# Binding a loop on a GNAT-family acetyltransferase

A protein loop presents an awkward mixture to a binder. Greasy side chains sit beside charged ones, and exposed backbone groups give up their water readily only if offered another hydrogen-bond partner. Here a helical minibinder of 76 residues faces such a site on a GNAT-family acetyltransferase from Candidatus Ornithobacterium hominis.

Target sequence: MKQLEISVVTDINAIAHTVEYVKSVRKTLFPMLNHEHIPADLQDFESTYIKNPKGIFLQAKLGNQLIGTVGMMEFNYRFPLLDIPDNAVEVTRLFVEPEFRKMGIATNLINRLKLYAIKKGIDYLYLHTHHFLPGATDFWSKQNFTFIEVTIENNVETLHFGYEMH

Starting binder: KTRREALLESMRDGRANSKKISPPEHWPIAKDFFDEYTEKLRTASDENLQAVVEEIKATRRELKEKYGLDVFAKPQ

Predicted structure:
Amino acid sequence: MKQLEISVVTDINAIAHTVEYVKSVRKTLFPMLNHEHIPADLQDFESTYIKNPKGIFLQAKLGNQLIGTVGMMEFNYRFPLLDIPDNAVEVTRLFVEPEFRKMGIATNLINRLKLYAIKKGIDYLYLHTHHFLPGATDFWSKQNFTFIEVTIENNVETLHFGYEMH
Amino acid sequence: KTRREALLESMRDGRANSKKISPPEHWPIAKDFFDEYTEKLRTASDENLQAVVEEIKATRRELKEKYGLDVFAKPQ
């Protein structure tokens, strides 16, 4: 029987496959974006998620099949007016393949991320999401993230959430 | 980088953007906004930093309502 495995992406040789997976997911979730522009965290995956002491990238696999992801990276405070304390990381790239949803995999990924954040001495988890991602607001509230604020970014409502590690 | 450093960078960038795009009647207002809050952010204690941010947000809303001026508008 295939077993679900959640593990840290540490193998430099696996980066290209992981990055291409995330880029493909991103095209599906956000078809309105310019996909010729590669996001900085994917372009600099190793320095962002592997070599930065505040970074980590988790994968969920069933056998050899990648079926879900989540990462966290050092937050750059690009929304400086939001009430986000120092020593924060940004939760990014949460995804579970549709046929594997409702099995608690996304919750498991987030719980594992929280444990790593504690181990790394991180004080706060930040993320943003959008109304057009169905169920996202309810999911993050269920993970005990607290709504911070809504802002307008490129004419799209952006919902900001945070989680205090203490 | 810290939140204070990011806030100061935002004031610097906002000031530069406002200088480029503001009509002449708006530029002095935007300039005064950024100059005031750069100094307040630089001198605020860590404990008082959020209070300064709340002032920034309130003044931004007031300028938008009163003059139609969003001081954080960016060039296209």

All structures and effects described here come from computer prediction, and none has been checked by experiment.

The site comprises the target's loop residues N76, Y77, P80, L81, L82, D83, I84 and D86, plus E149 on a strand. The binder meets it with R3, A6 and L7 on helix 1, and Q50, V53 and K57 on helix 3. Every mutation is in the binder, and each variant is compared with the parent, the best design so far.

## The charged contacts

What does R3->A/K57->H do? R3, on helix 1, rests against the target's Y77, forms a salt bridge with D83 and donates hydrogen bonds to the backbone of P80 and L82, while its own backbone bonds to D86. K57, on helix 3, lies against the target's L81, hydrogen-bonds to its backbone and pairs with E149.

Computed binding goes down sharply, and the variant cannot be placed reliably on the target. Replacing two long cations with a methyl group and a mostly neutral ring probably costs both salt bridges, though the blame cannot be divided between the mutations.

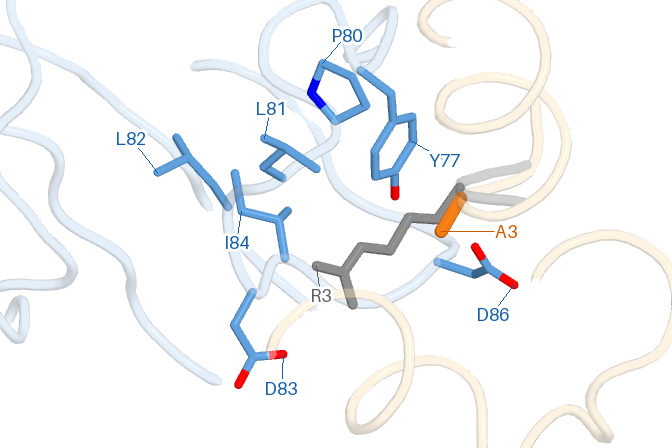
R3->A is laid onto the parent's pose near target Y77, P80, L82, D83 and D86, with the old side chain gray, the new one orange and target residues blue. In every panel, a dashed line is a polar contact in that particular model; the discussion ignores those that don't recur across predictions.

## Outside the contact patch

How does R42->E fare, reversing a charge on helix 2 at a position with no lasting contact with the target?

The variant is predicted to bind better and becomes the parent. E42 makes no lasting contact either, so the contacts do not explain the gain.

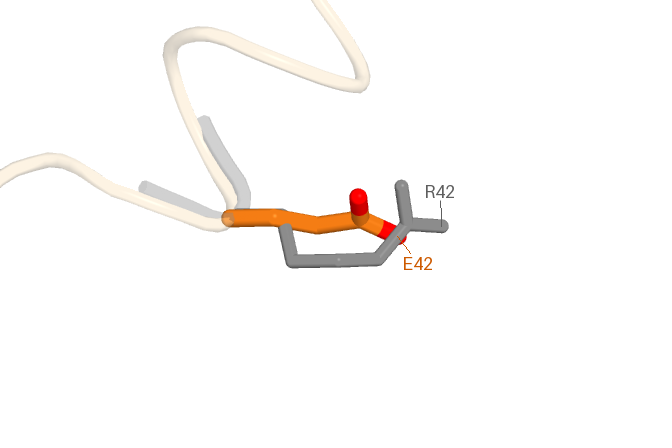
R42->E is shown with no target residue close enough to draw.

What follows from N17->S, which shortens a polar helix 1 residue that does not engage the target?

Predicted binding is reduced, and the parent stays. S17 is also out of contact, so the cause is unclear, although serine's modest preference for helices is worth remembering whenever it is placed in one.

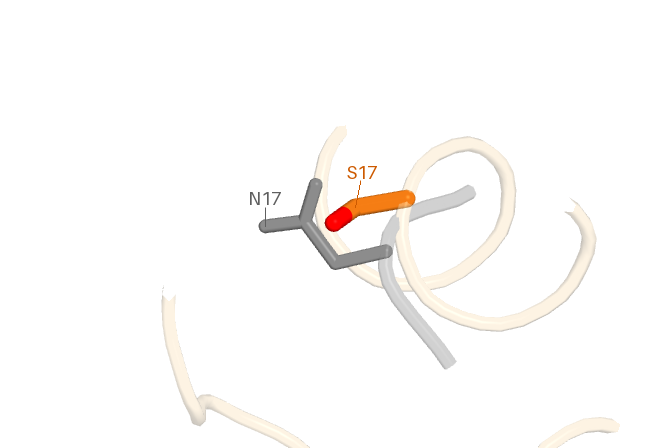
The close-up of N17->S has no target residue within drawing range.

And N48->D, which turns an amide into an acid at a helix 3 position clear of the target?

Predicted binding is essentially unchanged, and the mutation is not kept. D48 remains clear of the target, which probably explains why the similar shape with an added charge is tolerated.

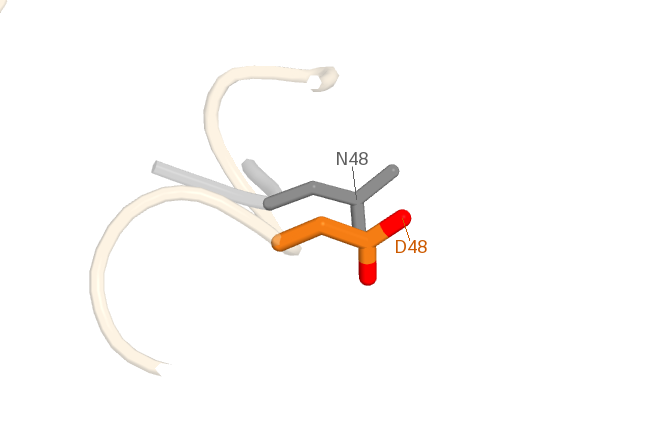
N48->D appears without target residues, as none lies near enough.

## Helix 1 at the target's loop

What happens with R3->F alone? The parent's arginine lies against the target's Y77 and D83, with its salt bridge to D83 and hydrogen bonds to P80, L82 and D86.

The modelled interface deteriorates severely, leaving no trustworthy binding position. A phenyl ring might suit a neighbouring tyrosine, but it offers nothing to a carboxylate or to backbone carbonyls, which is the likely problem.

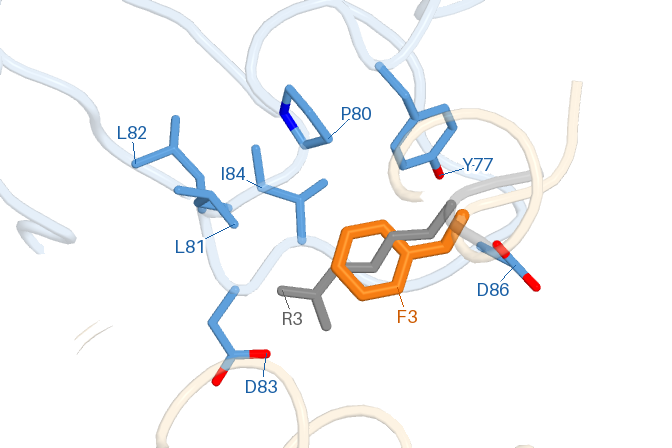
R3->F is overlaid on the parent's pose among target Y77, P80, L82, D83 and D86.

How does R3->T compare, putting a small polar residue into the same network around the target's P80, L82 and D83?

It is expected to hurt greatly, and again the binder's placement is uncertain. Threonine can donate a hydrogen bond, but it is uncharged and presumably too short to reach the arginine's partners.

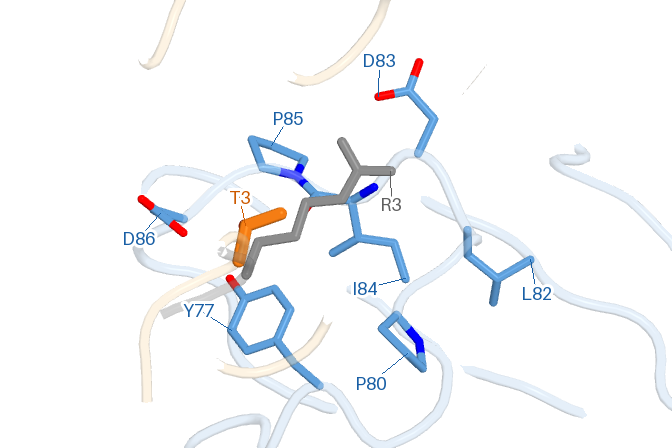
R3->T is set on the parent's pose beside target Y77, P80, L82, D83 and D86.

What about R3->K, which keeps a positive charge where arginine meets the target's D83 and loop backbone?

This variant is predicted to bind worse, though the loss is smaller than with phenylalanine or threonine. It too lacks a dependable pose, and R3 stays. The series suggests that charge helps, but that arginine's flat guanidinium group, able to donate to several acceptors at once, matters as well.

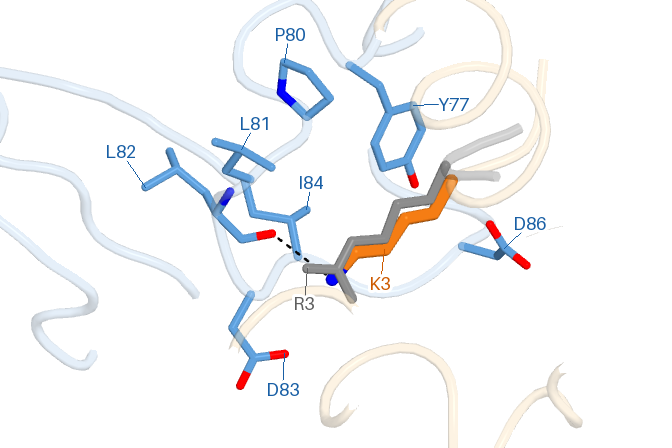
R3->K is shown with target Y77, P80, L82, D83 and D86.

## Helix 3 and the loop beyond it

What is the effect of L69->G, which removes the side chain from a binder loop residue that has no persistent target contact?

Computed binding falls steeply, and no convincing complex emerges. Lost contacts cannot account for this. The leucine may support the binder's own fold, which a flexible glycine could loosen.

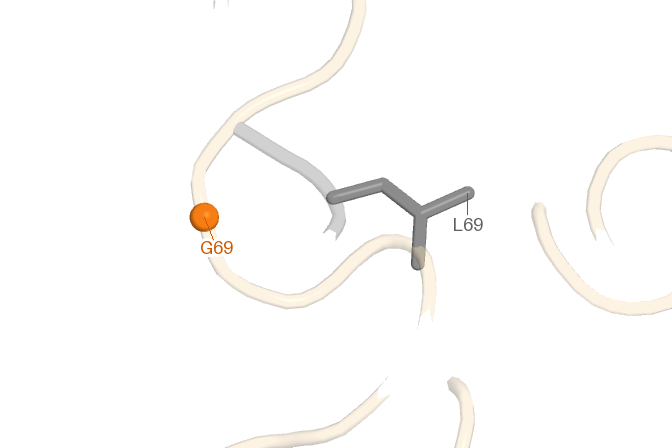
L69->G is laid onto the parent's pose, with no target residue near enough to show.

What comes of V53->M, where the helix 3 valine nestles against the target's L81?

The variant is predicted to bind far worse and has no well-defined position on the target. Both residues are hydrophobic, so shape is the likely issue: the longer methionine may crowd a space that compact valine fits.

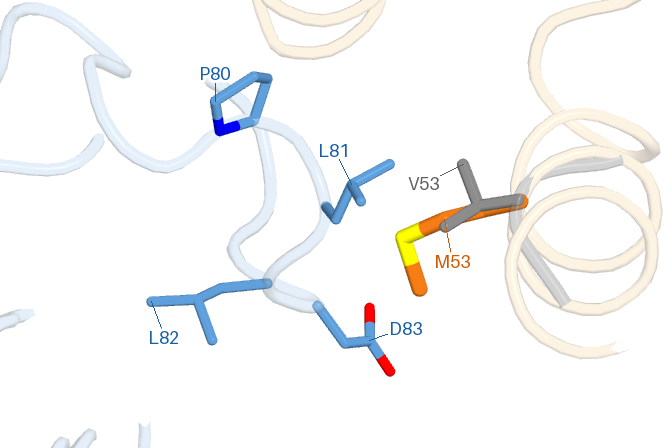
V53->M is overlaid on the parent's pose next to target P80, L81, L82 and D83.

How does the pair I56->F/K57->R perform? On helix 3, I56 only grazes the target's L81, while K57 contacts L81, bonds to its backbone and forms the salt bridge with E149.

Predicted binding is reduced, and the docking is unreliable. The charge survives, but both new side chains are bulkier, and either might fit poorly beside L81. The pair does not reveal whether arginine alone would be tolerated.

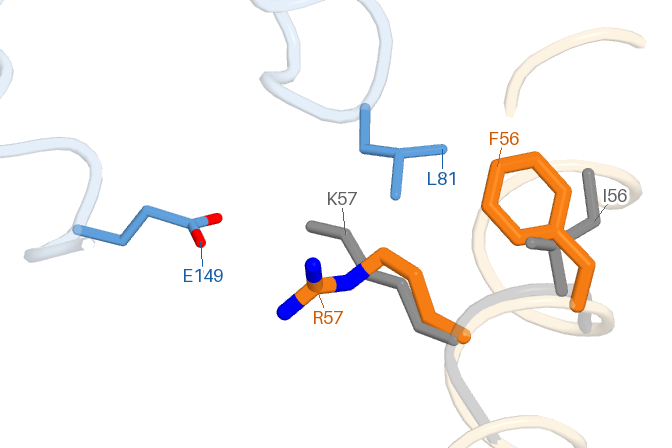
I56->F/K57->R is placed on the parent's pose with target L81 and E149.

What does K57->Q do by itself, given the lysine's links to the target's L81 and E149?

The modelled interface deteriorates greatly, with no credible pose. Glutamine can still donate hydrogen bonds, but it is shorter and cannot form a salt bridge. The lysine's charge and reach therefore appear important, and the parent keeps it.

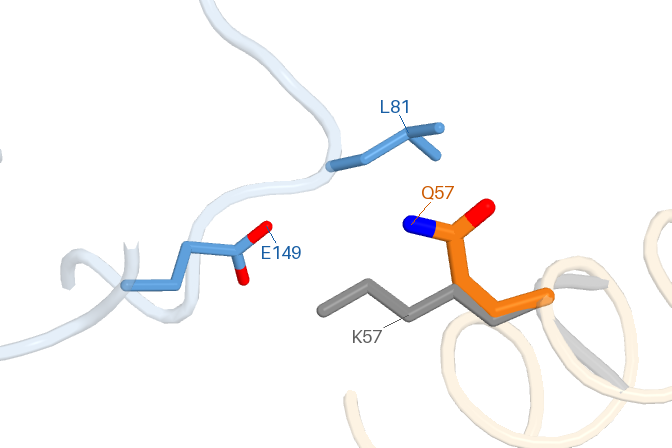
K57->Q is laid onto the parent's pose near target L81 and E149.

## Helix 1 beside P80 and L81

What results from L7->K, where the helix 1 leucine sits against the target's P80 and L81?

It is expected to hurt badly, and the variant finds no settled position. Proline and leucine side chains cannot compensate a charge, so a lysine here probably pays for shedding water while also giving up snug hydrophobic contact.

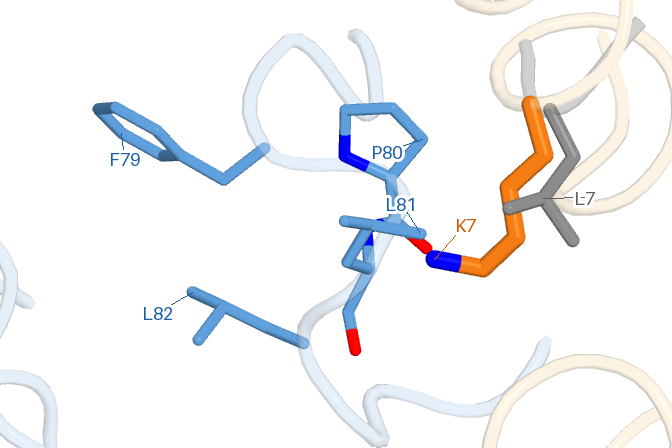
L7->K is overlaid on the parent's pose by target F79, P80, L81 and L82.

One helical turn along, how does S10->F fare, replacing a serine that just brushes the target's P80?

Computed binding goes up, and this variant becomes the parent. F10 lies against both P80 and L81 of the target. It likely covers nonpolar surface that serine left exposed, extending the patch formed by the binder's L7.

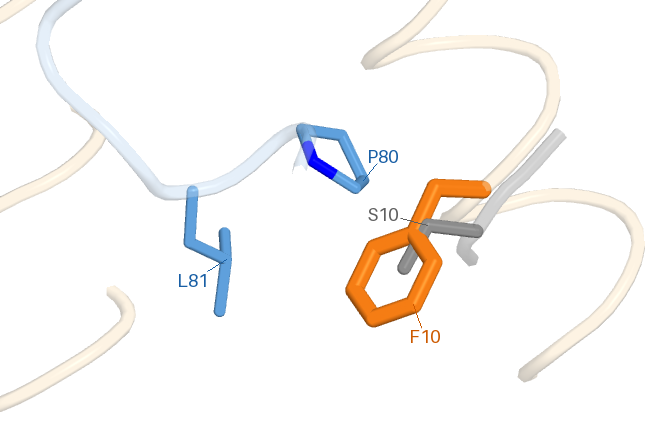
S10->F is shown beside target P80 and L81.

## The rim of the interface

What does T2->Y do in the binder's N-terminal loop, where the threonine makes only glancing contact with the target's D86?

Predicted binding is greatly reduced, and the pose becomes doubtful. So light a contact hardly explains the loss. The large ring may disturb the neighbouring R3, or threonine may be needed to cap the start of helix 1.

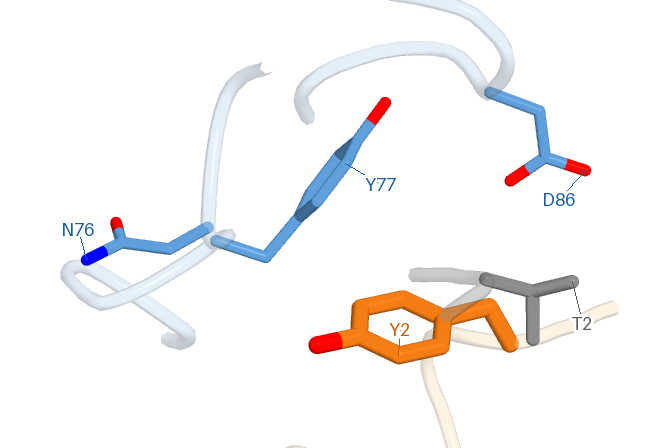
T2->Y is shown near target N76, Y77 and D86.

How does K1->M/Y67->F turn out? K1, at the binder's tip, skims the target's N76 and Y77, while Y67 on helix 3 does not engage the target.

The variant is predicted to bind worse and is set aside. M1 skims the same two residues and F67 stays out of contact. The contacts offer no explanation, and the lost charge cannot be separated from the lost hydroxyl.

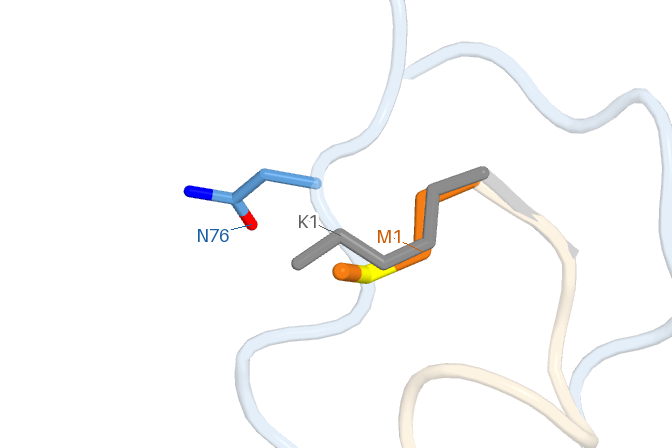
K1->M is shown next to target N76.

## The hydrophobic patch and a binder loop

What follows from F10->L/S22->A? F10 on helix 1 covers the target's P80 and L81, whereas S22 sits in a binder loop without lasting target contact.

The modelled interface improves, and both mutations are kept. L10 still covers P80 and L81, A22 remains out of contact, and the binder's R3 gains a hydrogen bond to the P80 backbone relative to the parent. The smaller leucine may let helix 1 settle more closely, but neither mutation is tested alone, so neither can claim the credit.

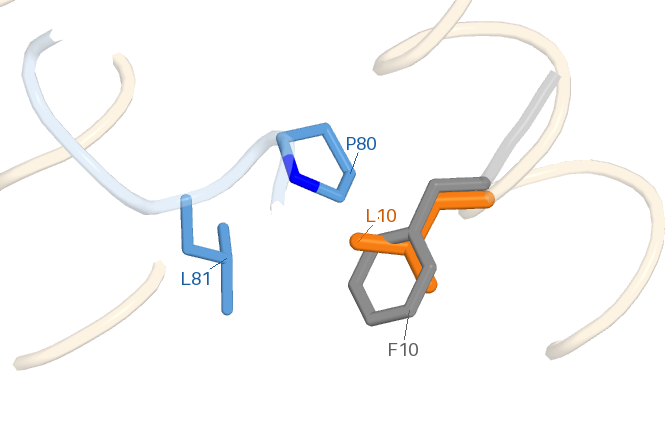
F10->L is shown with target P80 and L81.

## The design as a whole

The best design overall carries S10->L/S22->A/R42->E. It is predicted to bind far better than the starting binder, and its interface is modelled with confidence.

Final binder: KTRREALLELMRDGRANSKKIAPPEHWPIAKDFFDEYTEKLETASDENLQAVVEEIKATRRELKEKYGLDVFAKPQ

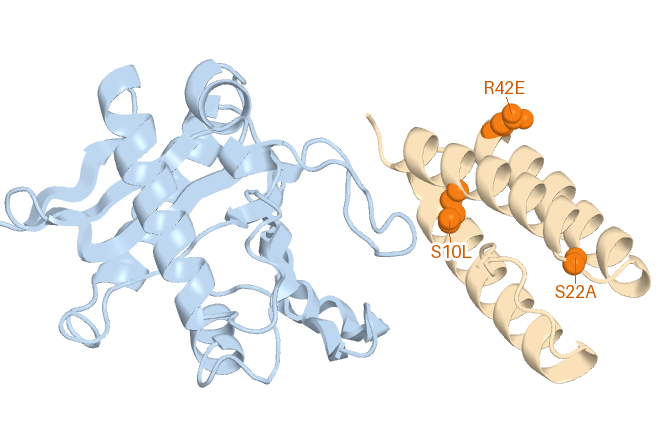
The final complex shows the target in pale blue and the binder in pale orange, with side chains that differ from the start as orange spheres.

## What this target wants from a binder

The predictions favor a hydrophobic patch over the target's P80 and L81, flanked by two positive charges. Binder position 3 calls for arginine, which pairs with the target's D83 and bonds to the backbone of P80 and L82. Position 57 favors lysine, linking the target's L81 backbone and E149.

Between them, the models favor leucine at 7, compact valine at 53 and a sizeable hydrophobic residue at 10, with leucine in the best design. The binder's A6 and Q50 add contacts with the target's Y77 and D83, though neither is varied here. Glutamate at 42 is favored for reasons the contacts do not reveal.

The predictions argue against replacing R3, even with lysine, neutralizing K57, putting a charge at 7, or placing methionine at 53 or tyrosine at 2. They also disfavor serine at 17 and glycine at 69, so a residue that makes no contact with the target is not necessarily free to change.